# Fitting an antibody to thioredoxin

How does a binder grip a surface where greasy side chains lie among charged ones? Burying the former is favorable, but stripping water from the latter is costly without a suitable partner. This site on thioredoxin from Methanomicrobiales poses that problem to an antibody Fv. All structures and binding changes here are computed predictions, not laboratory observations.

Target: MAVKVLSFYQDGCMGCLEQESINKEIEADLEIEIEAIDAKEHQEYISRYGLKVTPTTIILCDDQVVEKVEGILLQEEFLELLTKYL

Starting design: VH: QVQLQQSGAELVRPGTSVKVSCKASGYDFTSAELEWIKQRPGQGLEWIGVINPLFDAINYNEKFRVKATLTADKSSSTAYMQLSSLTSDDSAVYFCARDWFNYWGQGTLVTVSA VL: DIVMTQAAPSVPVTPGESVSISCRSSKSLTRSDGTSPLFWFLQRPGQSPQVLIYRGSDRASGVPDRFSGSGSGTAFTLRISRVEAEDVGVYYCMQFLQDPLTFGSGTRLEIK

This is the structural model for those sequences.
């Protein structure tokens, strides 16, 4: 059971700057790595994951999307979502 | 080299609308969000909202959601803000900014006068 | 909305002196990693605002090291060491913890 967390961002996105801070806290708390991906530089993911906004958080379990959260994902909800799959 | 060039000053009557432009150059217009900010004389700065040209997405300060309409034209690399039903409270300098406020337009003075 | 308060509307300074500008928020801004989602801006007369400090203490590119940001929780300070004539203008803090983004009322730095 491989859990991967993708965090899509874009330069100048204020919510993305805040999500970066939240992601660092989650990484420290759960000792996991969250992959930060620039949506402009990796536009293939826009179609693949149906991205409509940044930030967007994708949680994959065995390479399948199990969570897609559009907009800022606050720490309490993020922990709650991740504990379902960890 | 990044530049945000705003349209010129506007003198308009109450009850009308005005459209301010912000033309971007020196970067890929879709690479970053663009913010709009209001500054009235003797009063501070107010955030109006943000437009994201990559996703065609807009987020407004609730205070401005009826007053302001944000749009963008990717082919001309130009963002627009329309202010409707103008009153004297709308008299201000309006700025566009991008990249976590690292780059600002020069400002557009809007004066609403009977 | 998070209210940002700059209690001093102006601060007079003699060139070469140091000065501090205060900003308070109605809600704690500081994350557990010690960062605060807070900007400091300078608006010189007749110019657009310019970022000085982001995330509470990080200097923007090209900003001299005599500008420094500090503080946590609800209280933040911009310190300007050895003030120069070009530092004249209005200083604003801004929070980006939550929408809407909100600014302090500004503190004008004046040469006496």

Numbering is sequential along each chain. Each mutant is built from and compared with the incumbent, the best design so far.

## Heavy-chain L54T+A57G

Heavy-chain L54 rests against target Q10, A39, K40 and I46, while A57 has no steady partner. What if both shrink?

Result: The mutant is a poorer predicted binder, with no reliable pose. Lost packing or a looser loop could be responsible.

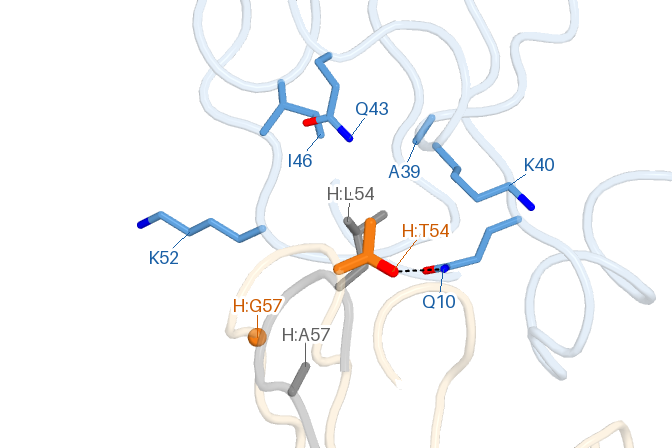
Heavy-chain L54T+A57G near target Q10, K40 and I46, with old side chains gray, new ones orange and target residues blue. Throughout, dashed lines are the polar contacts of just the one model drawn; some don't hold up in repeat predictions, and the text doesn't count them.

## Light-chain S32F+R55H

Light-chain S32 hydrogen-bonds to target E25, and R55 pairs with target E20 and bonds to S21. How do rings fare here?

Result: This is a far poorer predicted binder. Its pose is uncertain, but both replacements plausibly sacrifice polar bonds.

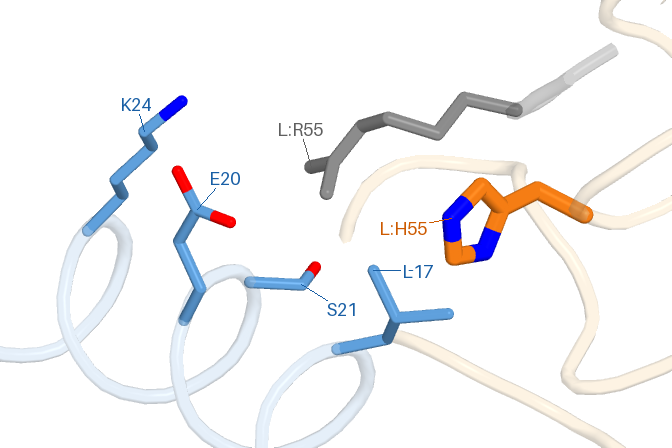
Light-chain R55H near target L17, E20, S21 and K24.

## Heavy-chain F101L

Heavy-chain F101 presses against target M14. What does leucine do there?

Result: Leucine makes a poorer predicted binder that cannot be placed confidently. The methionine may prefer a broad aromatic face.

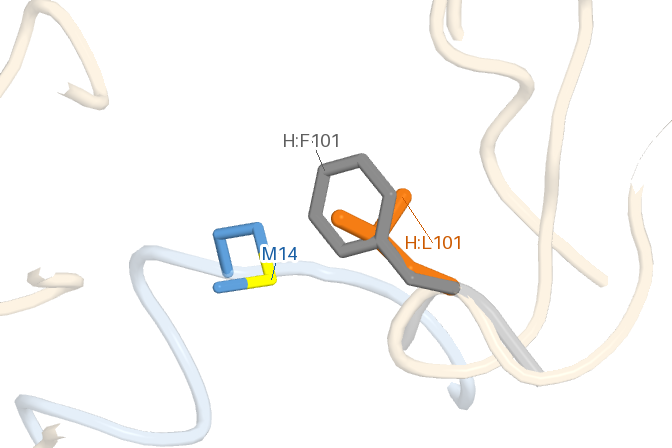
Heavy-chain F101L, overlaid on the incumbent's pose, with target M14.

## Light-chain F39Y

Light-chain F39 touches target M14 and L17. What follows from adding a hydroxyl?

Result: A poorer predicted binder emerges, without a dependable pose. A polar group may be unwelcome against this greasy pair.

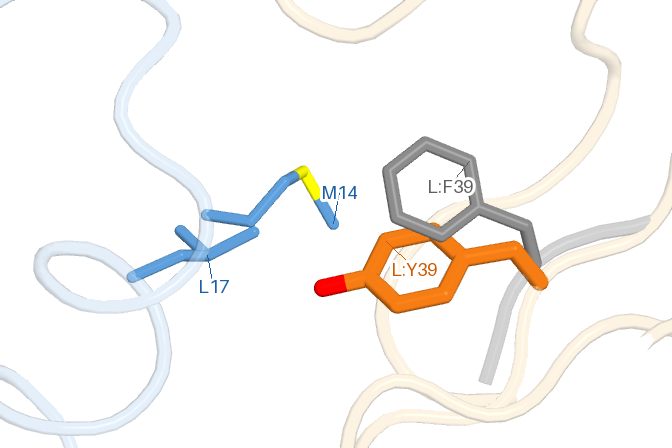
Light-chain F39Y, overlaid on the incumbent's pose, with target M14 and L17.

## Heavy-chain D99Q + light-chain L97I

Heavy-chain D99 grazes target D11 and G12, and light-chain L97 grazes target E18. Do such marginal residues matter?

Result: The mutant is a much poorer predicted binder. Its pose is unresolved, and the sparse original contacts do not explain the loss.

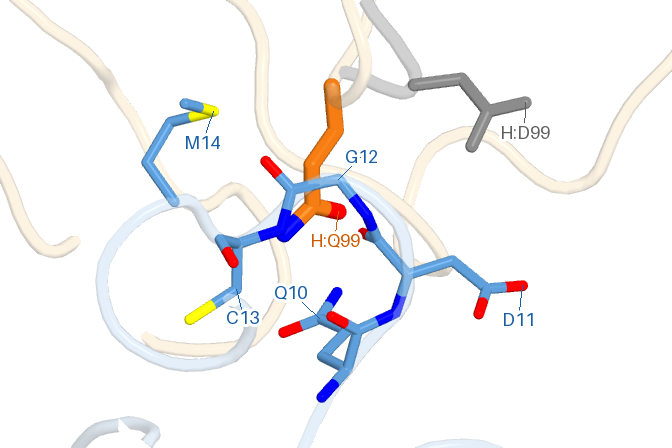
Heavy-chain D99Q, overlaid on the incumbent's pose, with target D11 and G12.

## Heavy-chain F101W + light-chain R55N

What if the heavy-chain ring on target M14 grows while the light-chain partner of target E20 turns neutral?

Result: Together they give a far poorer predicted binder, with no trustworthy pose. Crowding, a lost salt bridge or both may contribute.

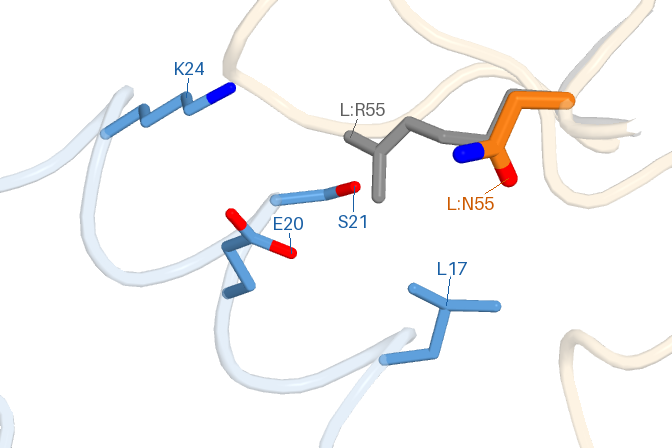
Light-chain R55N, overlaid on the incumbent's pose, with target E20, S21 and K24.

## Light-chain D33L

Light-chain D33 sits near another acid, target E25. How does leucine compare?

Result: This mutant is a better predicted binder and becomes the incumbent. L33 lies against target E25, probably trading repulsion for packing. Light-chain P37 also meets target E18, while heavy-chain A32 leaves target D11.

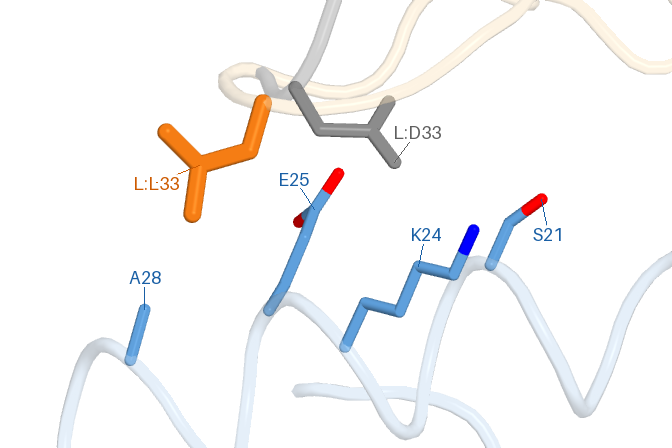
Light-chain D33L near target S21, K24 and E25.

## Heavy-chain L54I + light-chain F39Y

Heavy-chain L54 sits by target Q10, K40 and I46, and light-chain F39 by target M14 and L17. What happens with close chemical relatives at both?

Result: The pair makes a far poorer predicted binder. The pose changes, with heavy-chain I54 on target K52 and light-chain Y39 hydrogen-bonding to target D11. That bond apparently cannot replace the original fit.

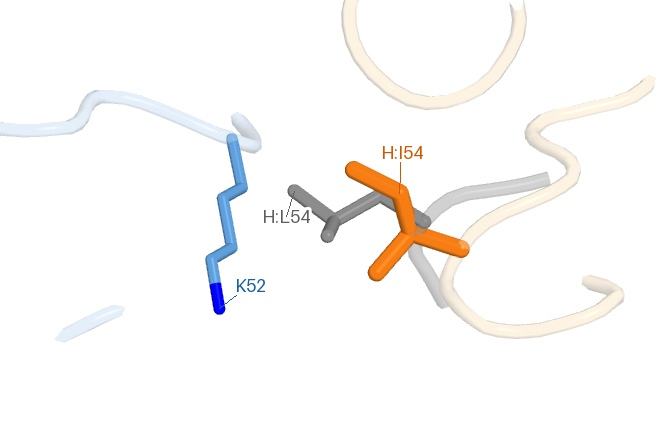
Heavy-chain L54I with target K52, the incumbent overlaid on the new pose.

## Heavy-chain E33P+A57F

Heavy-chain E33 contacts target C13, while A57 only brushes target K52. What do proline and phenylalanine bring?

Result: They produce a far better predicted binder, the new incumbent. P33 nestles against target G12 and C13, and F57 reaches target V53, although heavy-chain W100 loses its packing against C13. Proline may stiffen the loop while removing an acid near target D11, but this mutant alone cannot apportion credit.

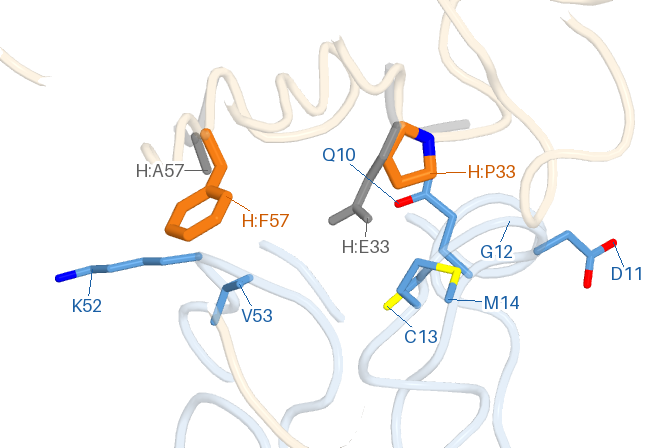
Heavy-chain E33P+A57F near target G12, C13, K52 and V53.

## Heavy-chain N52F

Heavy-chain N52 hydrogen-bonds to target Q10. What if a ring takes its place?

Result: The mutant is a far poorer predicted binder, of uncertain pose. Phenylalanine cannot make that bond and may be too bulky.

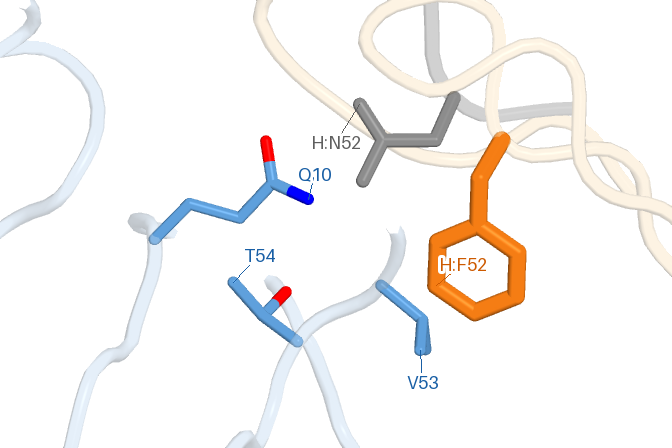
Heavy-chain N52F near target Q10, V53 and T54.

## Heavy-chain F101N

Heavy-chain F101 still covers target M14. How does a small amide fare?

Result: Asparagine yields a much poorer predicted binder. It makes no lasting contact, and heavy-chain W100 loses target D11. Light-chain M94 and L101 now touch M14, but seemingly cannot substitute for the ring.

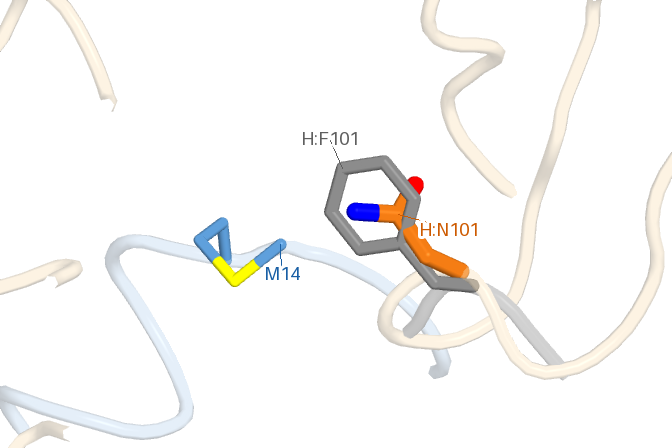
Heavy-chain F101N with target M14.

## Heavy-chain W100P + light-chain T35R

Heavy-chain W100 spans target D11, G12, M14 and L17 and bonds to the C13 backbone. Light-chain T35 hydrogen-bonds to target S21. What does replacing both do?

Result: It leaves a far poorer predicted binder. P100 merely skims target G12 and M14, R35 skims target E18, and heavy-chain P33 loses its packing. Removing tryptophan is the likelier cause, though it is not tested alone.

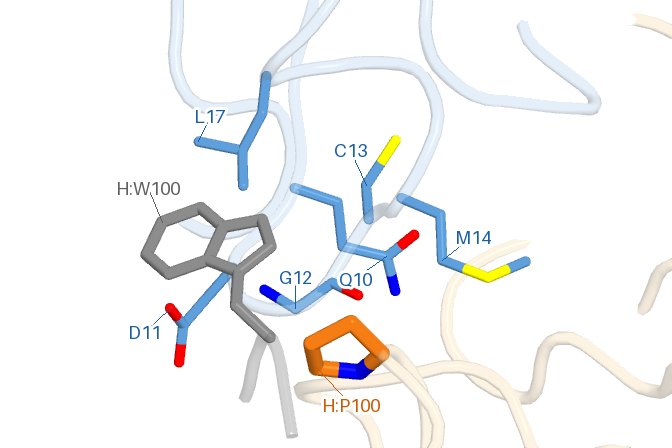
Heavy-chain W100P near target G12, C13, M14 and L17.

## Light-chain T35H

What if only light-chain T35, the partner of target S21, changes, this time to histidine?

Result: The mutant is a comparable predicted binder, and the incumbent stays. H35 has no steady contact, suggesting that the hydrogen bond is dispensable.

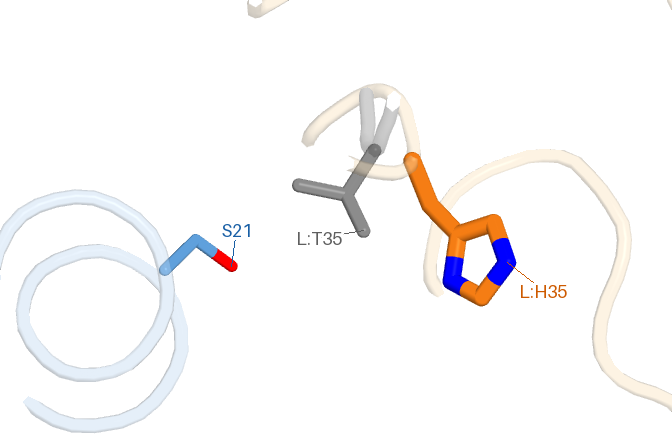
Light-chain T35H with target S21.

## Light-chain L97T

Light-chain L97 now leans on target E18. How does a polar side chain compare?

Result: As a predicted binder it is about equal, so leucine stays. T97 hydrogen-bonds to E18, perhaps just offsetting the lost packing.

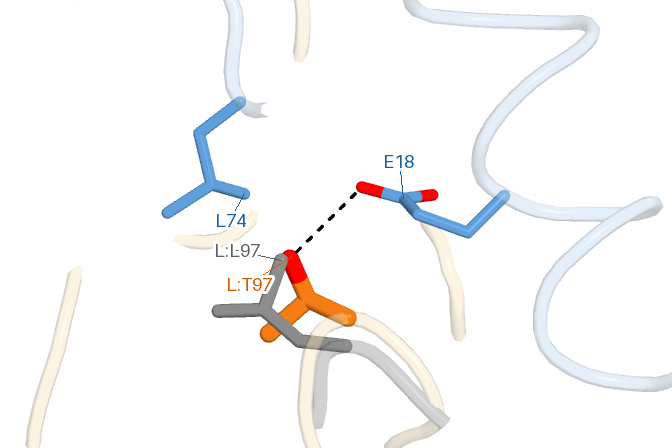
Light-chain L97T near target E18 and L74.

## Heavy-chain N52F+D99S

Heavy-chain N52 bonds to target Q10, and D99 lightly touches target D11 and G12. What if one grows while the other shrinks?

Result: This is a far poorer predicted binder. F52 finds target V53 and S99 grazes G12, but heavy-chain T30 and S31 lose their backbone bonds to Q10. Since N52F also fares badly alone, disrupting that network is a likely cause.

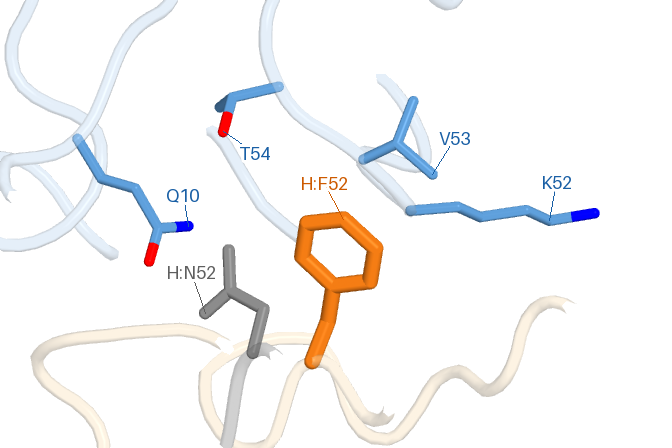
Heavy-chain N52F near target Q10, K52 and V53.

## Heavy-chain F57A

Heavy-chain F57 rests on target V53. What happens when it returns to alanine?

Result: The mutant is a similar predicted binder, and the incumbent keeps F57. A57 only brushes target K52, so the earlier joint gain probably comes mainly from heavy-chain E33P.

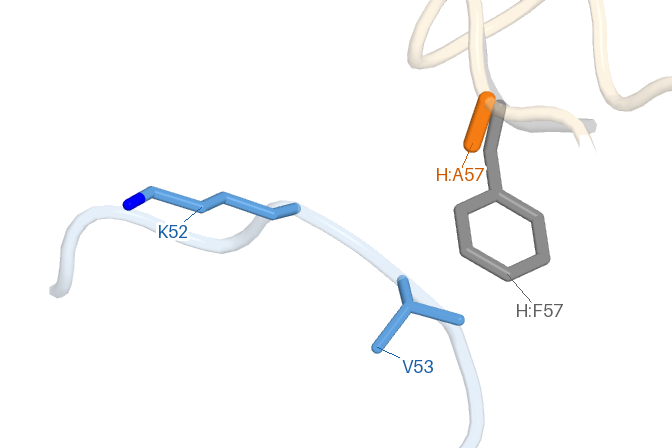
Heavy-chain F57A near target K52 and V53.

## The final design: heavy-chain E33P+A57F + light-chain D33L

The overall best carries these three replacements. It is a far better predicted binder than the start, with a confidently modelled interface.

Final design: VH: QVQLQQSGAELVRPGTSVKVSCKASGYDFTSAPLEWIKQRPGQGLEWIGVINPLFDFINYNEKFRVKATLTADKSSSTAYMQLSSLTSDDSAVYFCARDWFNYWGQGTLVTVSA VL: DIVMTQAAPSVPVTPGESVSISCRSSKSLTRSLGTSPLFWFLQRPGQSPQVLIYRGSDRASGVPDRFSGSGSGTAFTLRISRVEAEDVGVYYCMQFLQDPLTFGSGTRLEIK

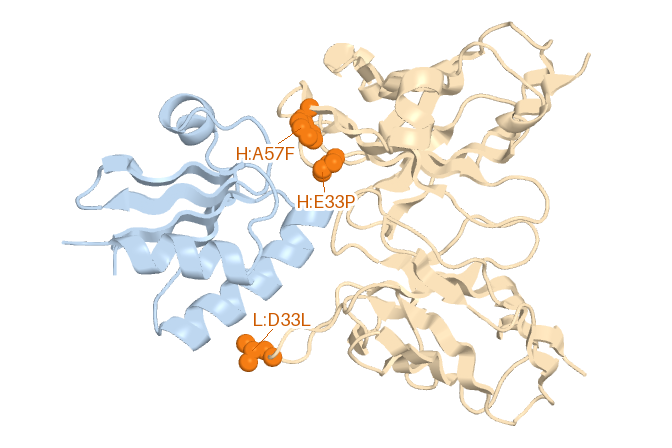
The final complex, with the target pale blue, the binder pale orange and the replaced side chains as orange spheres.

## What this target wants

The predictions favor aromatic side chains around target M14 and L17, supplied by heavy-chain W100 and F101 and light-chain F39 and F96. Heavy-chain L54 and F55 cover a second patch around target I46.

Polar target residues appear to need matched partners: a small hydrogen-bonding side chain at heavy-chain 52 for Q10, heavy-chain D28 for K40, and light-chain R31 and R55 for E18 and E20. The modelled gains point to uncharged residues at position 33 of both chains, heavy-chain proline against target G12 and C13 and light-chain leucine against target E25. Heavy-chain 57 and light-chain 35 and 97 tolerate the single replacements tried.

The predictions argue against acids beside the target's acids, shrinking heavy-chain F101, adding a hydroxyl to light-chain F39, and putting a bulky ring into the hydrogen-bond network around target Q10.